# Stepwise substitutions in a minibinder against a nitroreductase domain-containing protein

The target was a bacterial nitroreductase domain-containing protein.

Target sequence: MNVYEAIHQRRSHRMYQPEIPPREVMERVIEAALWAPSGTNAQAWEITVMAGKVRDEFVELVSRAAKYLLPDLQKAGIPEKGQEFVMKFFKNLGGAPVVIAVTIYKNPDSGMHMANIQSGAALFQNLLLAAHAEGLGTCWMTGANYLEKEMLKALGKEDQQLLAITPIGYSAKEPSAPPRKDREVRWLGF

Starting binder sequence: SELYDDMFTQVYDNTGFTEDEVIEFIEEIMEPGKKKYPNPTDEEYEEILEEAYEKQELFFDFLEM

Predicted structure:
């Protein structure tokens, strides 16, 4: 699979099969993620991969964060069926057998801290593309921020910032691409 | 319309909803616009759909929060 195919085909998956991917597959995905560029080549990130009972405990913590979303779903006018689906998804992250968390180092300089956030996002995008190339589904989630302190404690990374989490596994239902917005690109000097 | 068909496909493929449940979901997110324009012109109908699509995108954003 070439890089353009991966970029165009990657989707957010919300329903997963229970099989844990082979360790060597997961290692290739993680290695690809770690090749992301970073500010000053600092590589100010850490990756935690969770399966089994550890995954179950972490997902239970994520599911508790979802309760803070329910008033927002209702205020946004999301239909009750949609509210139920969101709560169901957060309960077990679509049944995914593995969850990956990415954390970043804090920096007291705001510019350097922004560079760490941007570097972490580059890592996360590499992770999603490599997972797709291995036949795995993912879903970039940032809603864990409601319980970030507790999640960081569970990860043993209390001195860091939670960048994002993703479920990962073989898909149980293939998602379709959303429409792309028409965006003008400005070509100055051409 | 193409936008309605895209909305239907996105909800159907990205959830476990039946076709009837997808139709009901979309009708509910269109309701505020239909109350604003009870006898819409073609342009007003497209506005109803565009506003409903923004709500549908917000629904999917909650799945990533």
């Amino acid at each position: 699979m070439n890089v353009y195919e991966a970029i165009h085909q990657r989707r957010s998956h919300r329903m997963y099969q229970p099989e844990i991917p082979p360790r060597e597959v997961m290692e290739r995905v993680i290695e690809a993620a770690l090749w992301a560029p970073s500010g000053t080549n600092a590589q100010a990130w850490e990756i935690t991969v969770m399966a089994g009972k550890v995954r179950d405990e972490f997902v239970e913590l994520v599911s508790r964060a979802a309760k803070y979303l329910l008033p927002d779903l209702q205020k946004a006018g999301i239909p009750e069926k949609g509210q139920e689906f969101v709560m169901k998804f957060f309960k077990n992250l679509g049944g995914a057998p593995v969850v990956i968390a990415v954390t970043i180092y804090k920096n007291p300089d705001s510019g350097m801290h922004m560079a760490n956030i941007q570097s972490g996002a580059a890592l996360f995008q590499n992770l999603l593309l490599a997972a797709h190339a291995e036949g795995l589904g993912t879903c970039w989630m940032t809603g864990a921020n409601y319980l970030e302190k507790e999640m960081l404690k569970a990860l043993g990374k209390e001195d860091q910032q939670l960048l994002a989490i993703t479920p990962i596994g073989y898909s149980a239902k293939e998602p379709s691409a959303p429409p792309r917005k028409d965006r003008e690109v400005r070509w100055l000097g051409f | 319309s193409e936008l309605y068909d895209d909305m239907f496909t996105q909800v159907y493929d990205n959830t476990g909803f039946t076709e009837d449940e997808v139709i009901e979901f979309i009708e509910e997110i269109m309701e505020p616009g239909k109350k604003k324009y009870p006898n819409p012109t073609d342009e007003e109908y497209e506005e109803i759909l565009e506003e409903a699509y923004e709500k549908q995108e917000l629904f999917f954003d909650f799945l990533e929060m």

All structures and effects on binding were computed by a predictive model rather than measured.

## 1. Phe62Tyr and Leu63Glu

Phe62Tyr and Leu63Glu, in the binder's third helix, sharply lowered computed binding. Phe62 had rested against target Asp72, Leu73, Ala76 and Ile78, and Leu63 against target Arg14, Phe85, Val86 and Phe89. The variant could not be placed reliably, so its contacts were unknown. Polar groups may have suited this largely hydrophobic surface poorly. The starting design remained the incumbent, the best design so far.

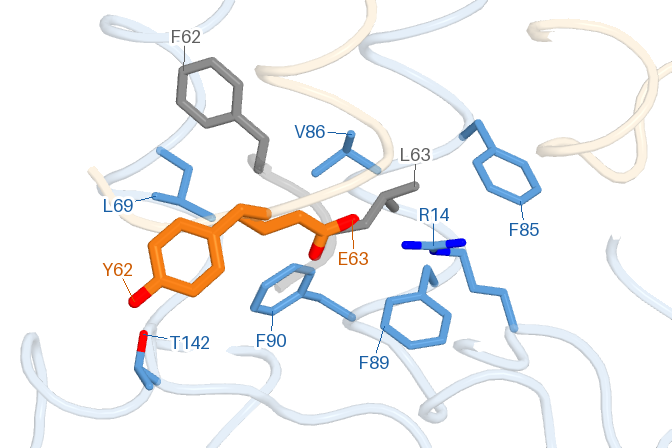
Leu63Glu and Phe62Tyr, overlaid on the earlier pose, with old side chains in gray, new ones in orange and target residues, including Arg14, Phe85, Val86 and Phe89, in blue. Here and below, any dashes link polar atoms that lie close in one sampled model; the text counts only contacts that most of the models share.

## 2. Glu28Lys and Phe62Asn

With Glu28Lys and Phe62Asn, the modelled interaction became much weaker, and the pair was discarded. Binder residue 28, in the second helix, still touched target Pro79 despite its reversed charge. Asn62 kept target Leu73 but lost Asp72, Ala76 and Ile78. This reduced packing was a plausible cause, although the charge reversal could have contributed.

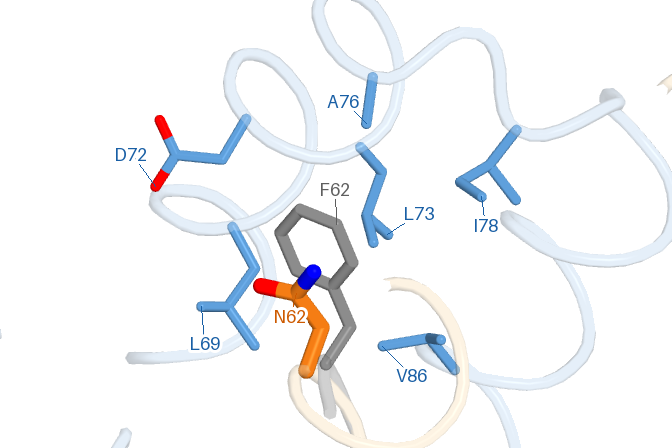
Phe62Asn beside target Asp72, Leu73, Ala76 and Ile78.

## 3. Gln10Leu

Gln10Leu, in the first helix, left computed binding about the same and was not adopted. Leucine preserved the contact with target Pro178 and added Ala177, while binder Met65 lost a backbone hydrogen bond to target Gly143. The extra nonpolar contact brought no evident net benefit.

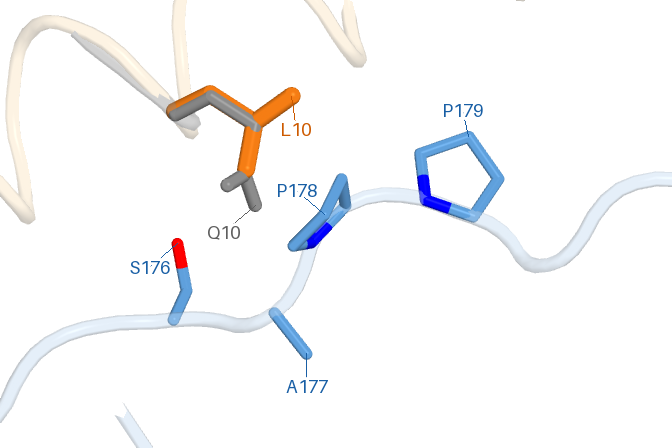
Gln10Leu beside target Ser176, Ala177, Pro178 and Pro179.

## 4. Phe25Tyr and Glu64Phe

The predicted effect of Phe25Tyr with Glu64Phe was strongly negative, and the incumbent stood. Tyr25, in the second helix, met target Pro79 and Gly82 as phenylalanine had. In the binder's tail, Phe64 lay against target Arg14, Phe89 and Cys139, giving up the glutamate's hydrogen bond to Ser12 and salt bridge with Arg14. Packing probably substituted poorly for those polar bonds, but contacts also shifted elsewhere, and neither substitution was tested alone.

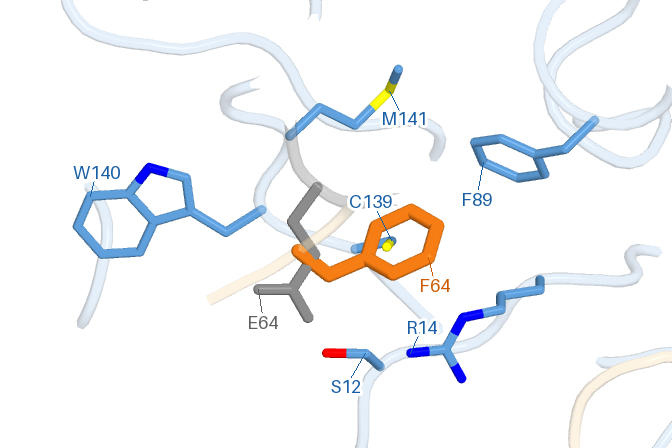
Glu64Phe among target Ser12, Arg14, Phe89 and Cys139.

## 5. Phe59Tyr and Met65Phe

Phe59Tyr and Met65Phe made the design far less likely to bind, by the model, and were dropped. In the third helix, Tyr59 retained target Ile78, Gly82 and Val86 and hydrogen-bonded to the Gly82 backbone, but lost Phe85. The binder's last residue exchanged packing with target Leu69 and backbone bonds to Gly143 and Ala144 for packing and backbone bonding with Trp140. Burying a hydroxyl or moving the tail may have been costly.

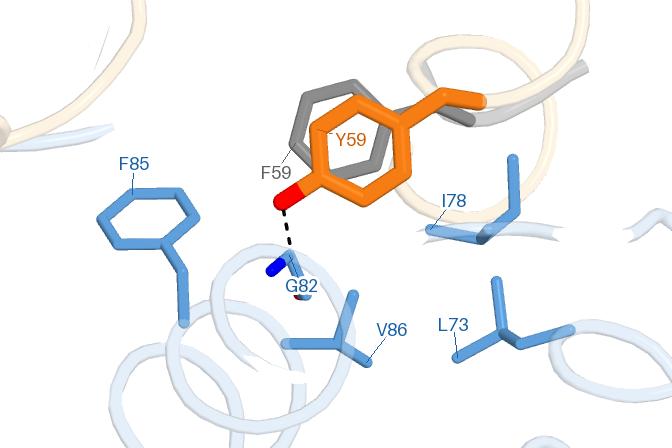
Phe59Tyr beside target Ile78, Gly82, Phe85 and Val86.

## 6. Phe59Asp and Leu63Phe

After Phe59Asp and Leu63Phe, computed binding fell steeply, and neither was kept. The original side chains had together covered a patch including target Ile78, Phe85, Val86 and Phe89. The model found no dependable arrangement for the variant. A carboxylate is costly to remove from water, making Asp59 a reasonable suspect, though the bulkier Phe63 might also have interfered.

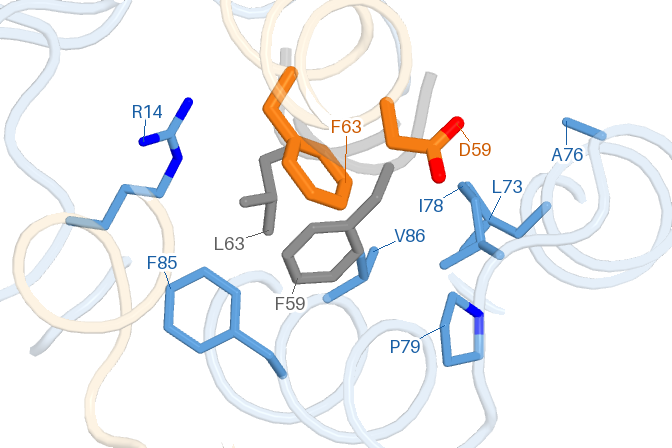
Leu63Phe and Phe59Asp with target Arg14, Ile78, Phe85 and Val86.

## 7. Phe62Ile

Phe62Ile was predicted to weaken binding and was set aside. Isoleucine touched target Leu69 and Leu73 but no longer reached Asp72, Ala76 or Ile78. Hydrogen bonds from binder Lys55 and Met65 to the target backbone at Ala76 and Gly143 also disappeared. Hydrophobicity alone appeared insufficient here, perhaps because the branched side chain lacked the ring's reach.

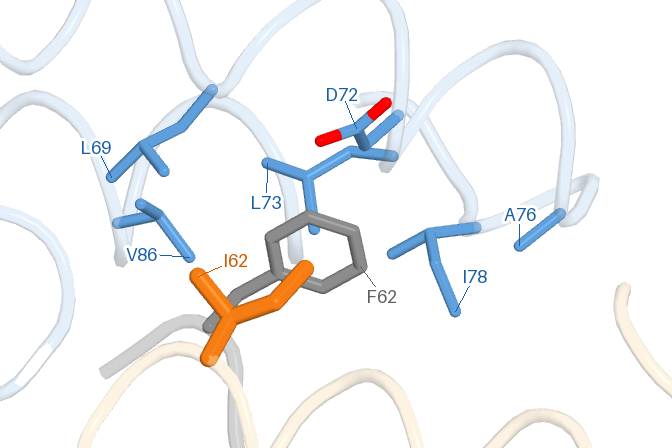
Phe62Ile beside target Leu69, Asp72, Leu73, Ala76 and Ile78.

## 8. Phe62Leu

With Phe62Leu, the modelled interaction grew weaker, so phenylalanine stayed. Leucine contacted only target Leu73, and the neighboring binder Leu63 lost target Phe89. Together with the isoleucine result, this suggested that a broad aromatic ring covered this target helix better than a smaller aliphatic group.

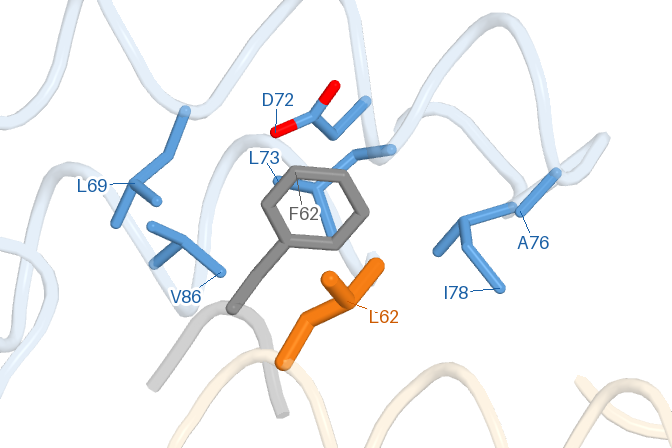
Phe62Leu beside target Asp72, Leu73, Ala76 and Ile78.

## 9. Gly16Asp

Gly16Asp, in the loop after the binder's first helix, raised computed binding, and the variant became the incumbent. Glycine had only grazed target Met15 and Phe85. Aspartate settled against Phe85 and formed a salt bridge with target Lys88, a charge pairing that probably explained the gain. Elsewhere, binder Lys55 gained contact with target Ile78, while binder Phe59 lost target Phe85.

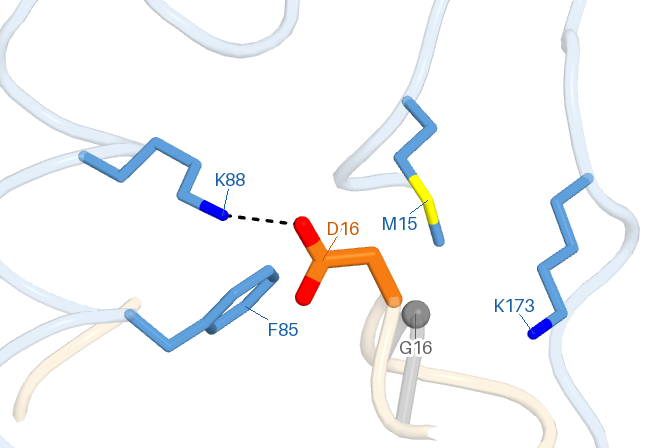
Gly16Asp with target Met15, Phe85, Lys88 and Lys173.

## 10. Phe60Gln and Leu63Trp

Phe60Gln and Leu63Trp, in the third helix, had a negative predicted effect and were not retained. Phe60 had scarcely met target Arg14, whereas Gln60 hydrogen-bonded to it through its own backbone. Trp63 kept the leucine's partners and added target Phe90. These mostly added contacts did not explain the decline.

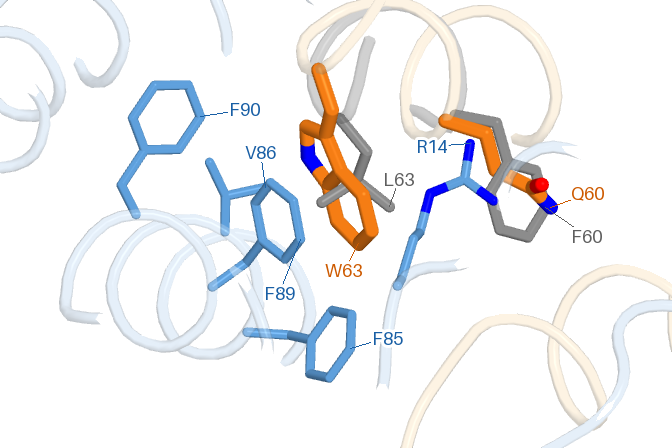
Leu63Trp and Phe60Gln with target Arg14, Phe85, Val86, Phe89 and Phe90.

## 11. Met65Thr

Met65Thr made binding less likely, by the model, and was rejected. In the incumbent carrying Asp16, the terminal methionine only brushed target Thr142, Gly143 and Ala144. Threonine was similarly loose near target Trp140 and Thr142, and binder Lys55 lost contact with target Ile78. Such small differences offered no clear explanation.

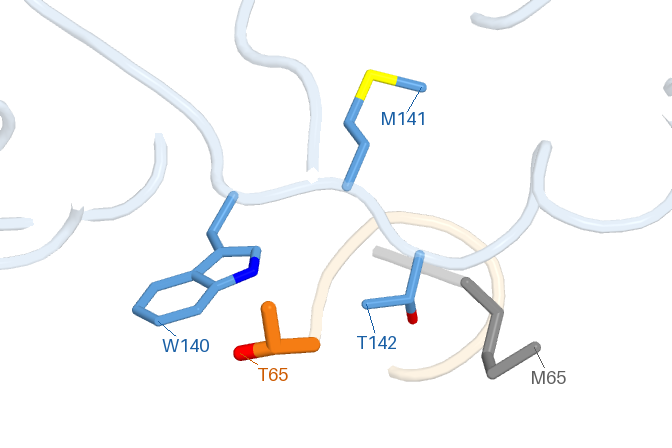
Met65Thr near target Trp140, Met141 and Thr142, with the old binder overlaid on the new pose.

## 12. Gln10Leu

Gln10Leu, now made alongside Asp16, had an essentially neutral predicted effect, and glutamine stayed. Leucine extended the contact from target Pro178 to Ser176 and Ala177. As in step 3, more nonpolar contact with this target loop seemed to offer little.

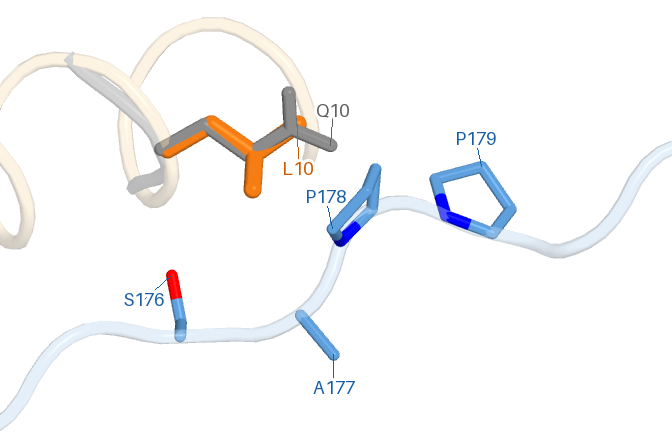
Gln10Leu with target Ser176, Ala177, Pro178 and Pro179.

## 13. Met65Gln

With Met65Gln, computed binding held roughly steady, and the incumbent was unchanged. The methionine's glancing contacts gave way to hydrogen bonds between the binder backbone and that of target Thr142 and Gly143. Such bonds replace bonds to water, which may have limited their net value.

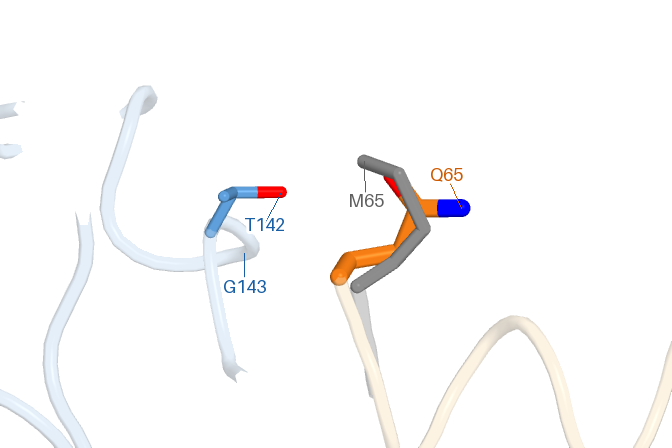
Met65Gln beside target Thr142 and Gly143.

## 14. Tyr12Arg and Leu58Met

Tyr12Arg and Leu58Met left the modelled interaction about as strong as before and were not carried forward. In the first helix, residue 12 still bonded to target Lys173 through its backbone, which required no particular side chain. In the third, methionine touched target Ala76 as leucine had. The preserved contacts were consistent with the outcome.

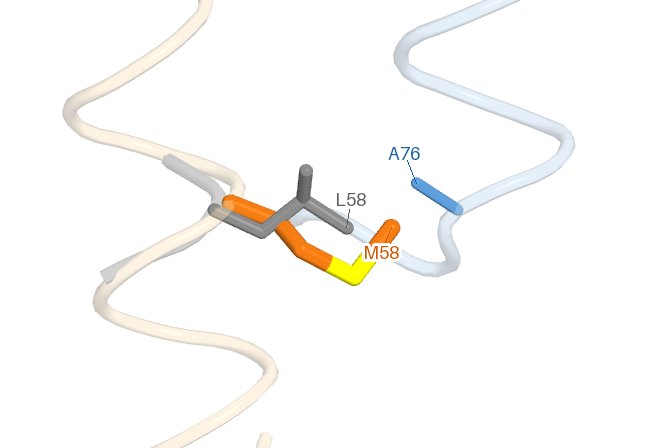
Leu58Met beside target Ala76.

## 15. Asp16Trp

Asp16Trp was predicted to weaken binding greatly, so aspartate was retained. Tryptophan lay against target Phe85 and Lys88 but could not form the salt bridge. This supported a role for charge pairing, although the large ring may have imposed a further cost in the binder's loop.

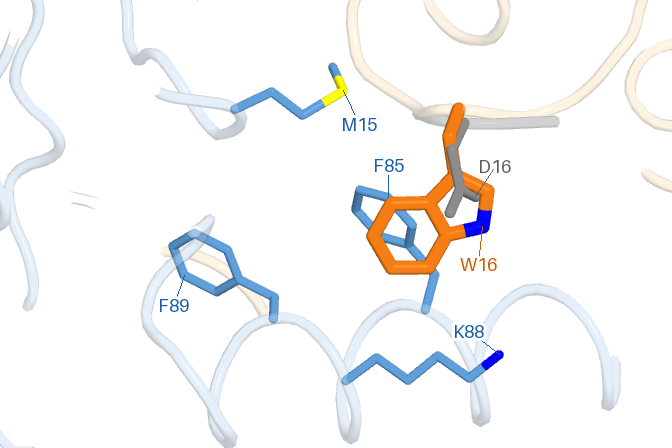
Asp16Trp with target Met15, Phe85, Lys88 and Phe89.

## 16. Leu63Ile and Met65Gln

With Leu63Ile and Met65Gln, the modelled interaction became stronger, and both joined Asp16 in the incumbent. Ile63 kept target Arg14, Phe85, Val86 and Phe89 and added a backbone hydrogen bond with Thr142. Unlike the loosely held methionine, Gln65 rested on target Trp140 and bonded to its backbone. Binder Asn14 also gained a bond to target Ser176, and binder Phe59 regained target Phe85. Since Met65Gln alone had been neutral, the gain presumably arose from Ile63 or from the combination.

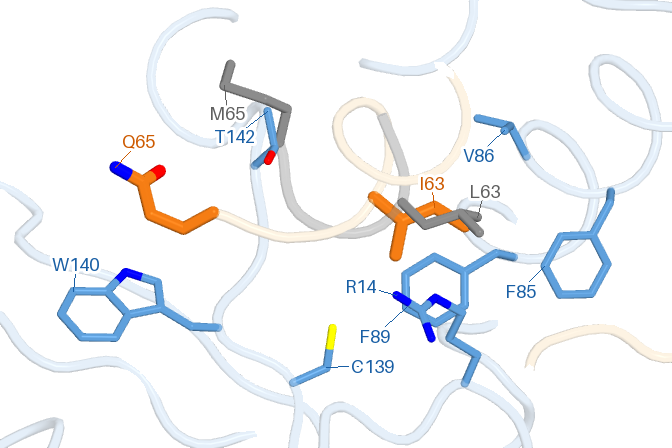
Leu63Ile and Met65Gln with target Arg14, Phe85, Val86, Phe89, Trp140 and Thr142.

## 17. Asn14Trp

Asn14Trp, at the end of the first helix, lowered computed binding and was discarded. Tryptophan lay against target Arg14, Pro175 and Pro178 and hydrogen-bonded to Ser176. However, the asparagine's hydrogen bond to target Arg14 vanished, and binder Gln10 lost target Pro178. The broader packing apparently failed to compensate.

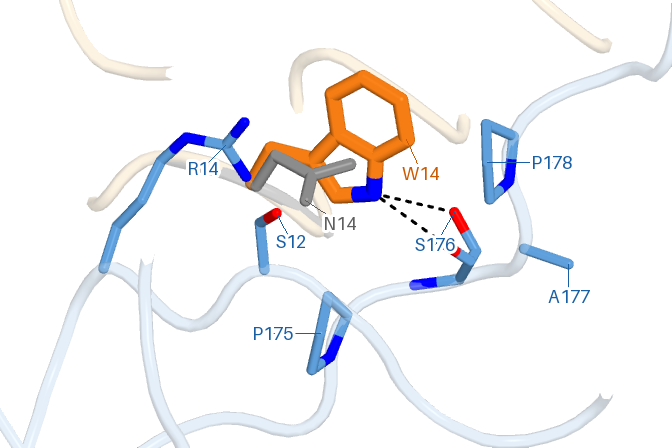
Asn14Trp among target Arg14, Pro175, Ser176 and Pro178.

## 18. Ile63Asp

Ile63Asp had a large negative predicted effect, leaving the incumbent in place. Aspartate formed a salt bridge with target Arg14 and touched Cys139, but gave up Phe85, Val86, Phe89 and the backbone bond with Thr142. Hydrophobic coverage seemed more valuable at this position than a new charge pair.

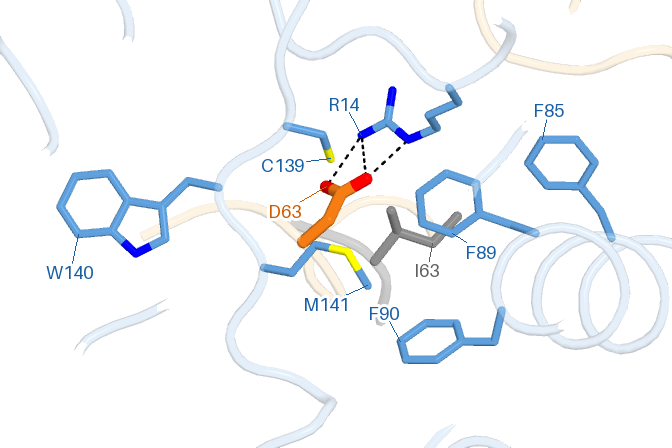
Ile63Asp with target Arg14, Phe85, Phe89 and Cys139.

## Final design and interface preferences

The best design came from step 16 and carried Gly16Asp, Leu63Ile and Met65Gln. Its interface was modelled with confidence, and its computed binding was far stronger than that of the starting design.

Final binder sequence: SELYDDMFTQVYDNTDFTEDEVIEFIEEIMEPGKKKYPNPTDEEYEEILEEAYEKQELFFDFIEQ

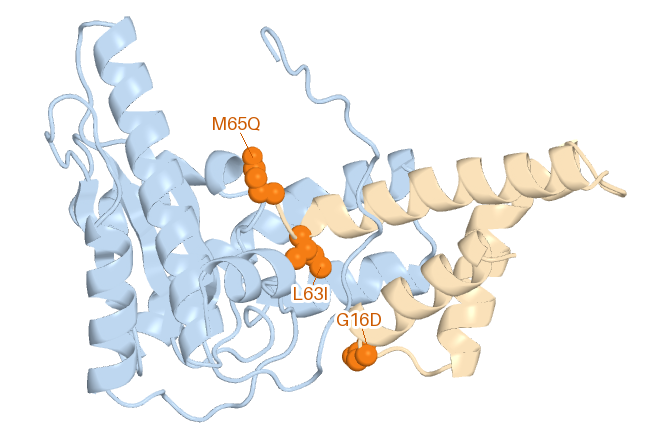
The final complex, with the target in pale blue, the binder in pale orange and the side chains from Gly16Asp, Leu63Ile and Met65Gln as orange spheres.

The predictions favored a hydrophobic face on the binder's third helix, set against target Leu73, Ala76, Ile78, Phe85, Val86 and Phe89. On that face, position 62 did better with phenylalanine than with smaller aliphatic residues, and position 63 suited a medium aliphatic side chain, at best isoleucine accompanied by Gln65. Phenylalanine also appeared preferable at 59, though it was replaced only in paired substitutions.

Around this core, the predictions favored compact polar groups with specific partners: binder Asp16 with target Lys88, binder Asn14 with target Arg14 and Ser176, and, less certainly, binder Glu64 with target Ser12 and Arg14. Binder positions 10, 12 and 58 tolerated the substitutions tried. The model disfavored tryptophan at 14 or 16, threonine at 65, and designs with acidic residues at 59 or 63, even when a salt bridge formed.